# Designing a minibinder for an archaeal leucine-rich repeat protein

The target is a leucine-rich repeat domain-containing protein from Archaea.

Target sequence: MKNQEKEKEITDKSEVEKIADDLLNTIEINDIKDNQKENEVVEYKGQRIPQKEFEALKAIEEQIGKPPKFVTENMKTTILDLGDTELTDLKPLTHLKHLKQLLLHKTKISDLSPLSTLKNLKQLNLNFSNISDLSPLTKMNCLDTVFLWGTNVDRNSEVVKRLQEKGRVVII

Starting binder: MTPAKLILKADQEIQEMKRQGKSKEERKKVYDKYMAEFKKNFRKSSEFYFNLRDMYNLYEYLIQ

In silico complex, binder last:
């Protein structure tokens, strides 16, 4: 019984190897690249994170001159603290798809358009920033709370009213 | 009660006190009450780190 299973296994293995080679020849190179990127994990500041998130956090580090403060859950960046930094460009954040909380207090950020793609973002701190246009936030279905102390946002604006009508907590 | 709703409540009360001309010391006493309640209720939540920064921003904006 064991010897028959080993002989059967060897025969099956040779056939499987042939089938595997044929599959590799038919797989498109773009599919392989996409899977490899999604599976790649690197270490950054003692945390294991996807390669795409590492590249985003490194781009942020290059802007602010120091590693950003972040929290991970299940190897995904969920909290990012960029407060009181020289951050100028939010585009790298578009790769942090799992972000739930973002602090941007005391930054000179004025363009929120990159944030509209952050489908999981629940809380946003913009205190003491140069923000006046909140229109990108109206597209963010998970957004629950936004802090706007010391900004140029008009508390009586139609955008603030619209956010509150959607049940968002707007602290201004 | 969520952290954000507690902070909103503190914001509304302290902003009214500021409009009424209440002193920094009077407004700080109310802030300290809300900070104590915040720590008591939310110390173990995953949102604590984020909302602790918001409580410090409240002090900076409405108390200082």
């Amino acid at each position: 019984m064991k010897n028959q299973e080993k002989e059967k296994e060897i025969t099956d293995k040779s056939e499987v190897e042939k089938i595997a080679d044929d599959l590799l020849n038919t797989i498109e190179i773009n599919d392989i690249k996409d899977n490899q990127k999604e599976n790649e994990v690197v270490e950054y500041k003692g945390q294991r994170i996807p390669q795409k998130e590492f590249e985003a956090l490194k781009a942020i580090e290059e802007q602010i001159g120091k590693p950003p403060k972040f929290v991970t859950e299940n190897m995904k960046t969920t909290i990012l603290d960029l407060g009181d930094t020289e951050l100028t460009d939010l585009k790298p954040l578009t790769h942090l798809k799992h972000l739930k909380q973002l602090l941007l207090h005391k930054t000179k950020i004025s363009d929120l358009s990159p944030l509209s793609t952050l489908k999981n973002l629940k809380q946003l701190n913009l205190n003491f920033s140069n923000i006046s246009d909140l229109s990108p936030l109206t597209k963010m279905n998970c957004l629950d709370t936004v802090f706007l102390w010391g900004t140029n946002v008009d508390r009586n604006s139609e955008v603030v009213k619209r956010l509150q009508e959607k049940g968002r907590v707007v602290i201004i | 009660m969520t952290p954000a709703k507690l902070i909103l409540k503190a914001d509304q009360e302290i902003q009214e006190m500021k409009r009424q001309g209440k002193s920094k010391e009077e407004r700080k006493k109310v802030y300290d009450k809300y900070m104590a309640e915040f720590k008591k209720n939310f110390r173990k939540s995953s949102e604590f780190y984020f909302n602790l920064r918001d409580m410090y921003n409240l002090y900076e904006y409405l108390i200082q």

All structures and outcomes here are computed predictions, and none has been confirmed by experiment.

## Helix 1, helix 3 and the connecting loop

What happens when the binder takes L8P in helix 1, with F50L and L58I in helix 3? Predicted affinity falls far below that of the starting design, our first reference. There, Leu8 rests on the target's Val169 and Ile171, Phe50 on Leu103, and Leu58 on Trp149. The mutant cannot be placed reliably. Proline may disrupt helix 1, but all three mutations alter hydrophobic contacts.

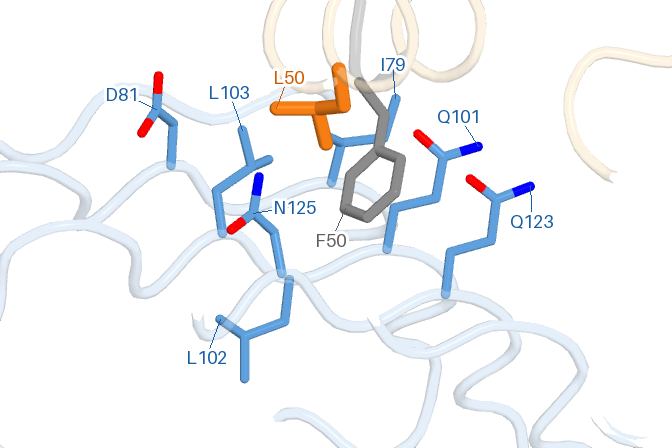
F50L overlaid on the reference pose near target Gln101 and Leu103, with the old side chain gray, the new one orange and target residues blue. Dashes in these pictures mark polar contacts in a single prediction; the text follows the consensus of the predictions, so the two can differ.

How does the binder fare with E47P, in the loop before helix 3, and F50V? Predicted affinity is much lower. Pro47 lies against the target's Gln101, which Glu47 only grazes, and Val50 still reaches Leu103. These contacts do not explain the drop, though valine is smaller than phenylalanine and less suited to a helix.

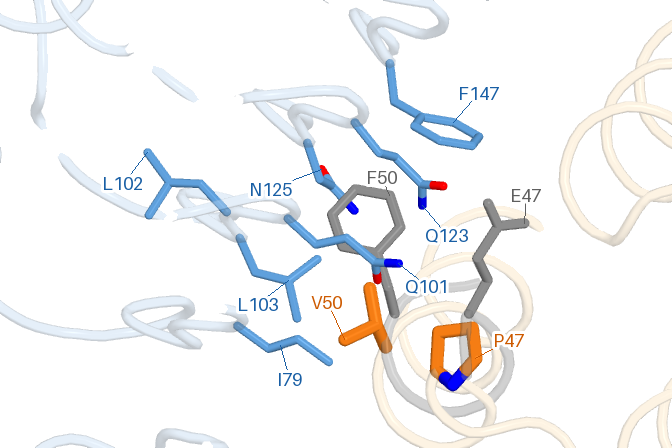
F50V and E47P beside target Ile79, Gln101 and Leu103.

What about L58Y and E60V, both in helix 3? The pair is predicted to be severely damaging, and no dependable complex emerges. In the reference, binder Glu60 forms a salt bridge with the target's Lys106 and touches Phe128. Valine cannot supply that charge, and tyrosine may crowd the target's Trp149, where Leu58 sits.

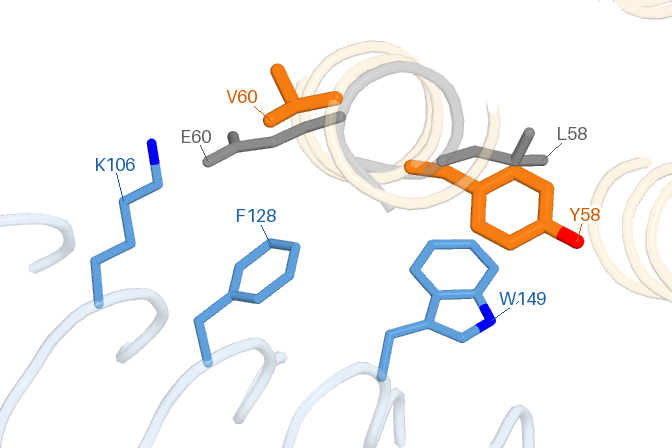
E60V and L58Y overlaid on the reference pose, with target Lys106, Phe128 and Trp149.

Where do A4F and I7P in helix 1, with E60R in helix 3, lead? Predicted affinity falls steeply, and the binder's position becomes uncertain. Ala4 originally meets the target's Thr145, and Ile7 meets Phe147 and Trp149. Added bulk, a proline within a helix and a positive charge facing the target's Lys106 are all plausible causes.

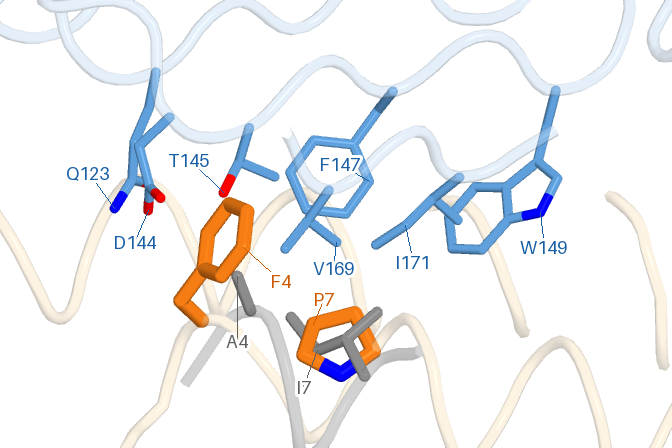
A4F and I7P overlaid on the reference pose, near target Thr145, Phe147 and Trp149.

What follows from N41L in helix 2 and E47T in the loop? Predicted affinity rises, and this mutant becomes the reference. Binder position 41 has no consistent target contact before or after. Thr47 settles against the target's Ile79, perhaps helped by its methyl group, while binder Asn51 and Asp54 gain hydrogen bonds to Gln101 and Gln123, respectively. The contacts point toward E47T, but neither mutation is tested alone.

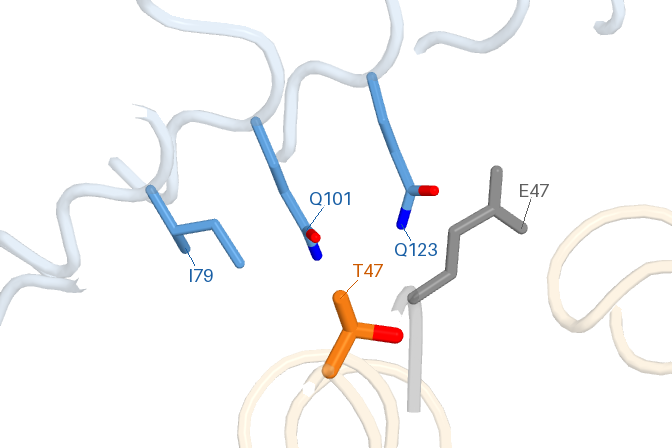
E47T among target Ile79, Gln101 and Gln123.

## The face toward the target's Trp149

How do N57V and L58Y in helix 3 affect the new reference? Predicted affinity is far lower. Binder Asn57 hydrogen-bonds to the target's Asn125 and Asn127, which a valine side chain cannot do. The binder shifts, leaving Val57 against His105 and Phe128, with Tyr58 still on Trp149. Binder Tyr61 gains a hydrogen bond to Lys106, but helix 1 loses Asp11's contact with Ile171 and Gln15's bond to the Ile172 backbone.

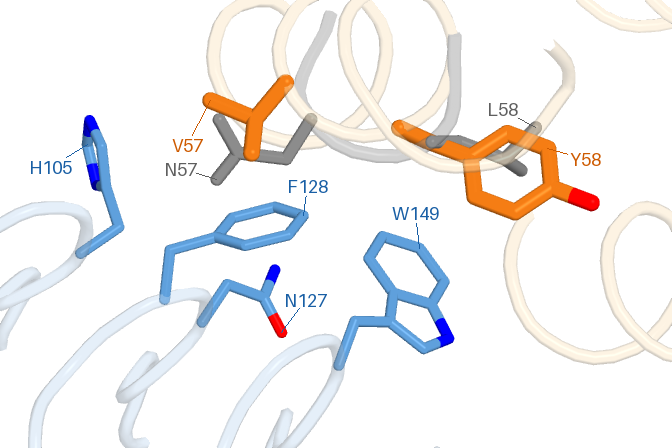
N57V and L58Y, with the old binder overlaid on the new pose, near target His105, Asn127, Phe128 and Trp149.

What if L8Y and D11W in helix 1 join R53Y in helix 3? Together they are predicted to be highly damaging, with no trustworthy binding arrangement. The mutant gives up Asp11's hydrogen bond to the target's Trp149 and Arg53's salt bridge with Asp81. The large rings may also fit poorly near the target's Ile171, which binder Leu8 and Asp11 both touch.

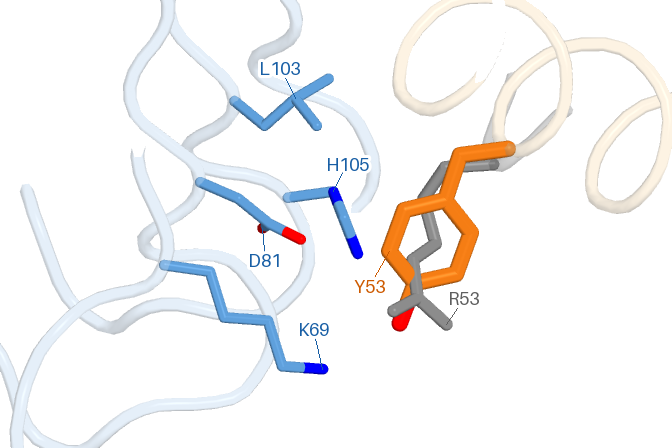
R53Y with target Lys69, Asp81, Leu103 and His105.

And D11S in helix 1, with F50P and E60D in helix 3? Predicted affinity falls. Ser11 preserves the hydrogen bond to the target's Trp149 but no longer reaches Ile171, and Asp60 preserves the salt bridge with Lys106. Pro50 touches Ile79 and Gln101, whereas Phe50 in this reference spans Val71, Ile79, Asp81 and Leu103. Binder Asp54 also loses its bond to Gln123, so reduced packing is only one possible cause.

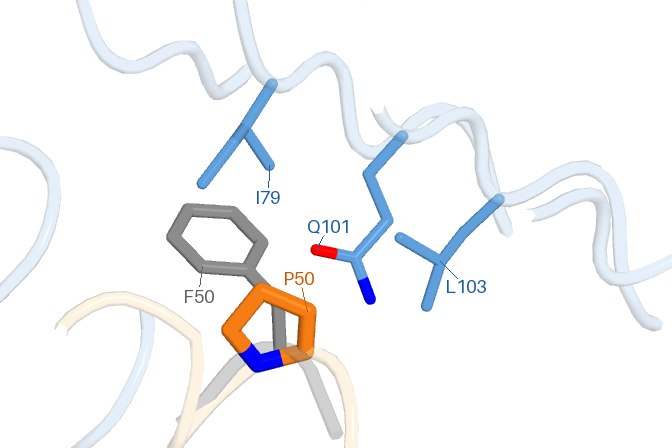
F50P, with the old binder overlaid on the new pose, beside target Ile79, Gln101 and Leu103.

## Around the target's Gln123, Phe147 and Val169

What comes of A4G in helix 1, K44R in the loop and D54N in helix 3? Predicted affinity is higher, so all three are carried into a new reference. Gly4 only brushes the target's Thr145, and position 44 stays without a lasting contact. Asn54 hydrogen-bonds to the target's Asn125 and Asn127, where Asp54 bonds to Gln123 and Asn125. A neutral amide can both donate and accept hydrogen bonds, which may suit these partners.

The surroundings change too. Binder Ile7 reaches Ile171, the Ser46 backbone bonds to Gln101, and Thr47 meets Gln123. Binder Phe50 leaves Val71, Ile79 and Asp81 for a site extending from Gln101 to Phe147. No single mutation can be credited.

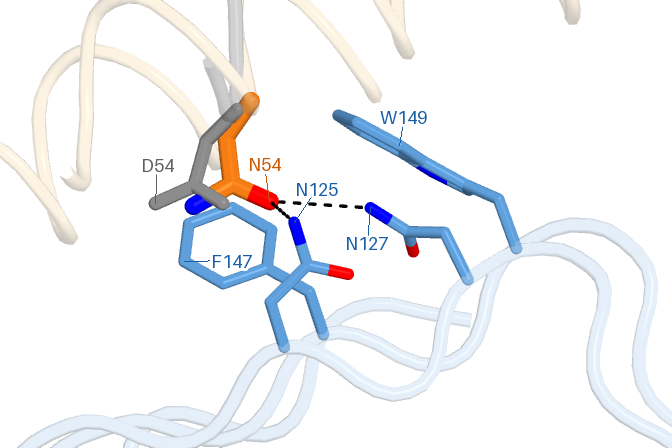
D54N, with the old binder overlaid on the new pose, near target Asn125, Asn127, Phe147 and Trp149.

Do K5N in helix 1 and K39S in helix 2 make a difference? They are predicted to be tolerated, with affinity about unchanged, and the reference stays. Either residue at binder position 5 just skims the target's Val169, and position 39 has no persistent contact. Binder Ile7 loses touch with Ile171 at no evident cost.

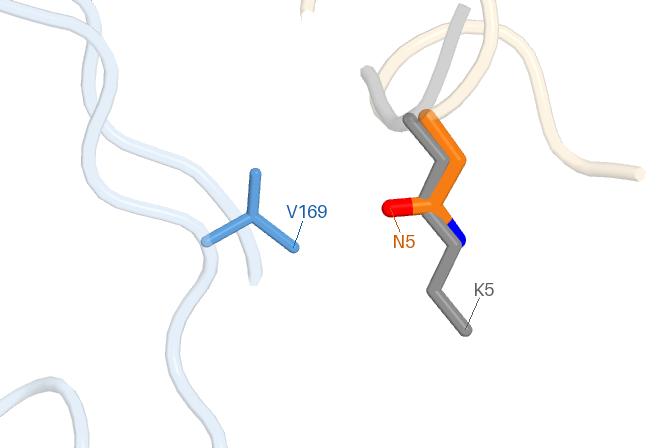
K5N next to target Val169.

How do F50Y and L58A in helix 3 turn out? Predicted affinity drops sharply. Tyr50 lies back by the target's Val71, Ile79 and Asp81, perhaps because its hydroxyl fits the newer site poorly. Ala58 still touches Trp149 but offers less hydrophobic surface. Binder Asn51 and Asn54 gain hydrogen bonds, while Gln15 and Ser46 lose theirs and Thr47 leaves the target's Gln123.

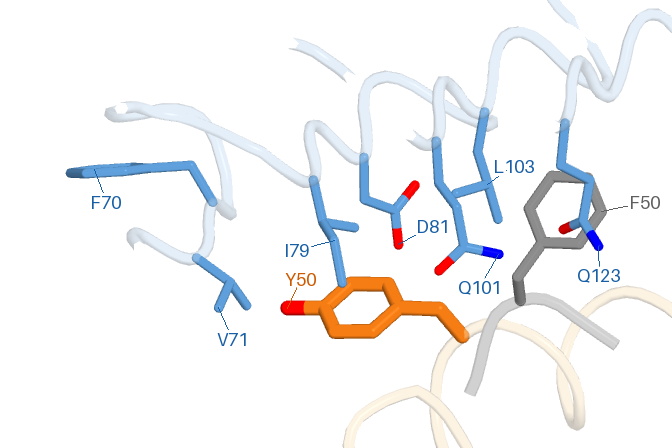
F50Y amid target Val71, Ile79, Asp81, Leu103 and Gln123.

What is the effect of K5V and I7L in helix 1, plus N51L in helix 3? Predicted affinity is lower. Binder Ile7 touches the target's Phe147, Trp149 and Ile171, but Leu7 keeps only Phe147, suggesting that shape matters as well as hydrophobicity. Val5 and Leu51 lose the faint contacts of their predecessors, and binder Thr47 parts from Gln123.

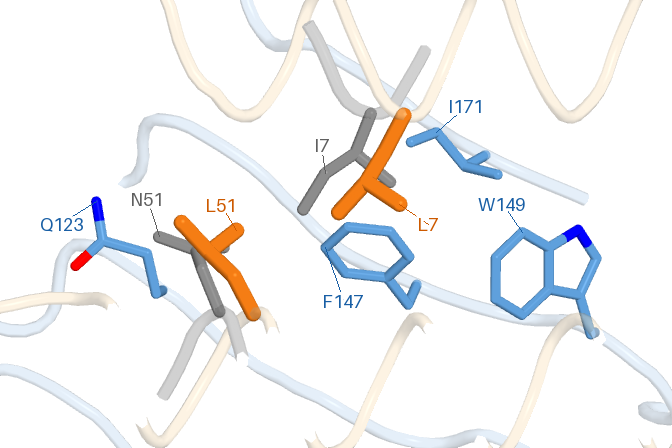
I7L and N51L with target Gln123, Phe147, Trp149 and Ile171.

## Helix 3 and its neighbours

What happens with R43N in the loop and R53K and N57Y in helix 3? The combination is predicted to be damaging. Position 43 has no regular contact either way. Lys53 gains salt bridges with the target's Glu17 and Asp81 but, like Arg53, sits near positively charged Lys69. Tyr57 hydrogen-bonds to His105 instead of Asn125 and Asn127, and binder Gln15 loses its bond to Ile172. The new interactions apparently do not make up for the old.

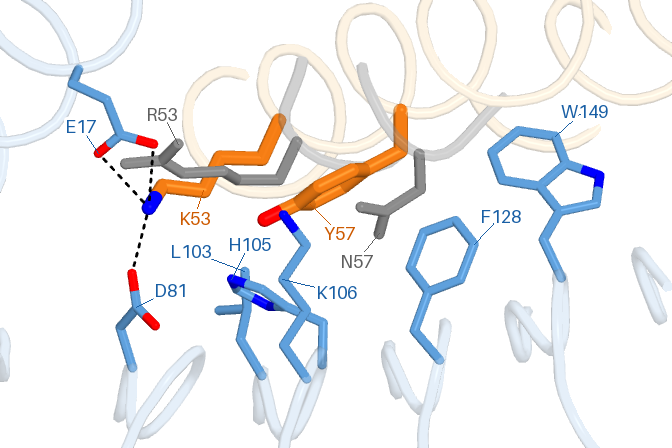
N57Y and R53K with target Glu17, Asp81, His105, Phe128 and Trp149.

How about R53Y, N54T and Y61L, all in helix 3? Predicted affinity falls. Tyr53 escapes the charge repulsion from the target's Lys69 and touches Val16, Ala20 and Leu103. However, the shorter Thr54 lacks the bonds to Asn125 and Asn127, and Leu61 keeps Phe128 and Trp149 but misses Gly150. Helix 1 also loses contacts with the target's Ile171 and Ile172, so several losses may contribute.

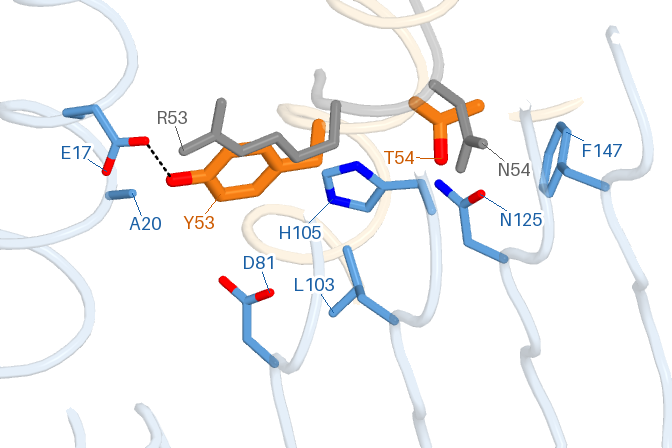
R53Y and N54T near target Ala20, Leu103, Asn125 and Phe147.

What does histidine do in the loop and helix 3, as T47H and F50H? Predicted affinity is lower. His47 maintains the contact with the target's Gln123, and His50 keeps the partners of Phe50 except Phe147. Binder Asn51 even gains a bond to Gln123. The smaller, more polar ring at position 50 may fill this site less well.

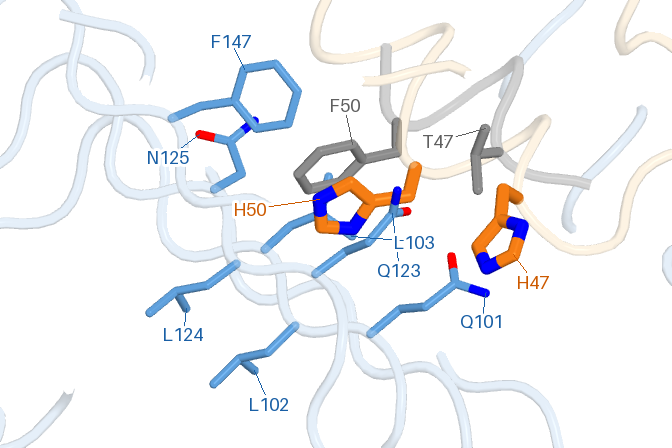
F50H and T47H among target Gln101, Leu103, Gln123 and Phe147.

And L8I in helix 1 with F48T in helix 3? These are predicted to be damaging. Ile8 retains the target's Ile171 but loses Val169, while Thr48 picks up a contact with Leu23. Binder Ile7 and Asp11 slip off Ile171, and Thr47 off Gln123. Isoleucine's branching may disturb the fit, or removing Phe48 may alter the binder's own packing.

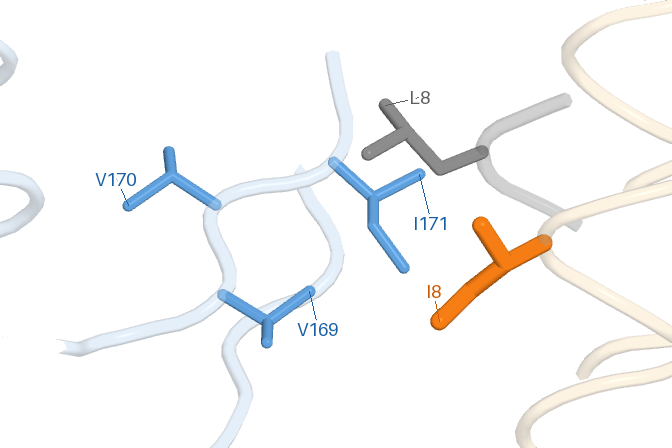
L8I beside target Val169, Val170 and Ile171.

What results from T47N in the loop, with L52V and N54F in helix 3? Predicted affinity is much lower, and the complex cannot be modelled with confidence. In the reference, Thr47 touches the target's Gln123, while Leu52 makes no steady contact. Phe54 would put a bulky ring, unable to replace Asn54's hydrogen bonds, beside the target's Asn125 and Asn127. That is a likely cause, though it is not isolated.

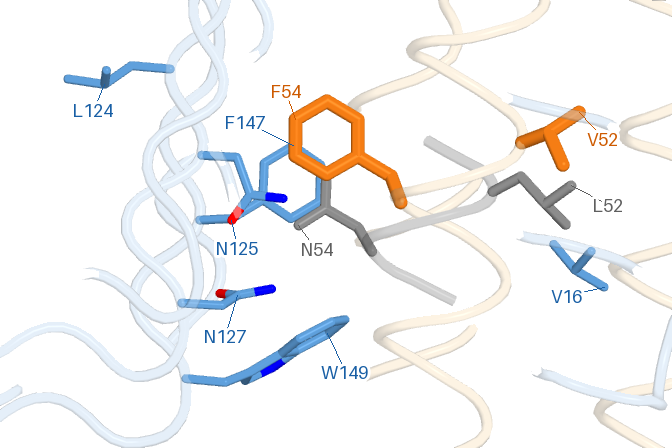
N54F and L52V with target Val16, Asn125, Asn127 and Phe147.

## The whole interface

The best design carries A4G, N41L, K44R, E47T and D54N. Its predicted affinity is far higher than that of the starting binder, and its interface is modelled with confidence.

Final binder: MTPGKLILKADQEIQEMKRQGKSKEERKKVYDKYMAEFKKLFRRSSTFYFNLRNMYNLYEYLIQ

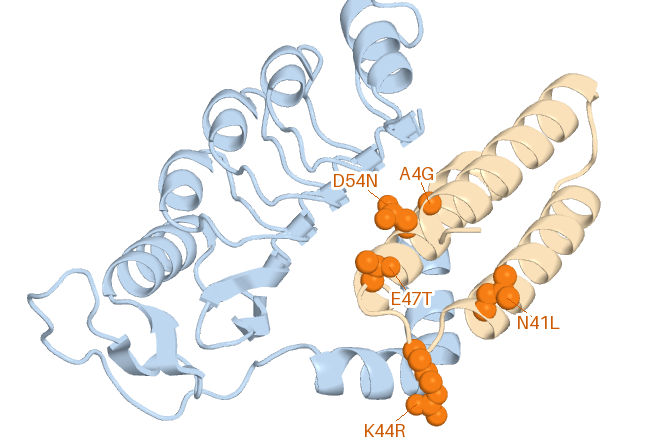
The final complex, with the target pale blue, the binder pale orange and side chains that differ from the start shown as orange spheres.

Because mutations always come in groups, preferences at single positions are inferences. The predictions favor hydrophobic side chains of particular shapes: binder Ile7 and Leu8 against the target's Phe147, Trp149, Val169 and Ile171, Phe50 between Leu103 and Phe147, Leu58 on Trp149, and Tyr61 across Phe128, Trp149 and Gly150. Every mutant replacing Phe50 has lower predicted affinity.

At the polar contacts, they favor asparagines at binder positions 54 and 57 to pair with the target's Asn125 and Asn127, and an acidic residue at 60 facing Lys106. Binder Asp11 bonds to Trp149, Gln15 to the Ile172 backbone and Tyr49 to Asp81, while the loop offers the Ser46 backbone to Gln101 and a compact Thr47 to Gln123.

The predictions argue against prolines in the contacting helices, bulky rings at binder positions 8, 11, 54 and 58, and trading the asparagine hydrogen bonds for new contacts elsewhere.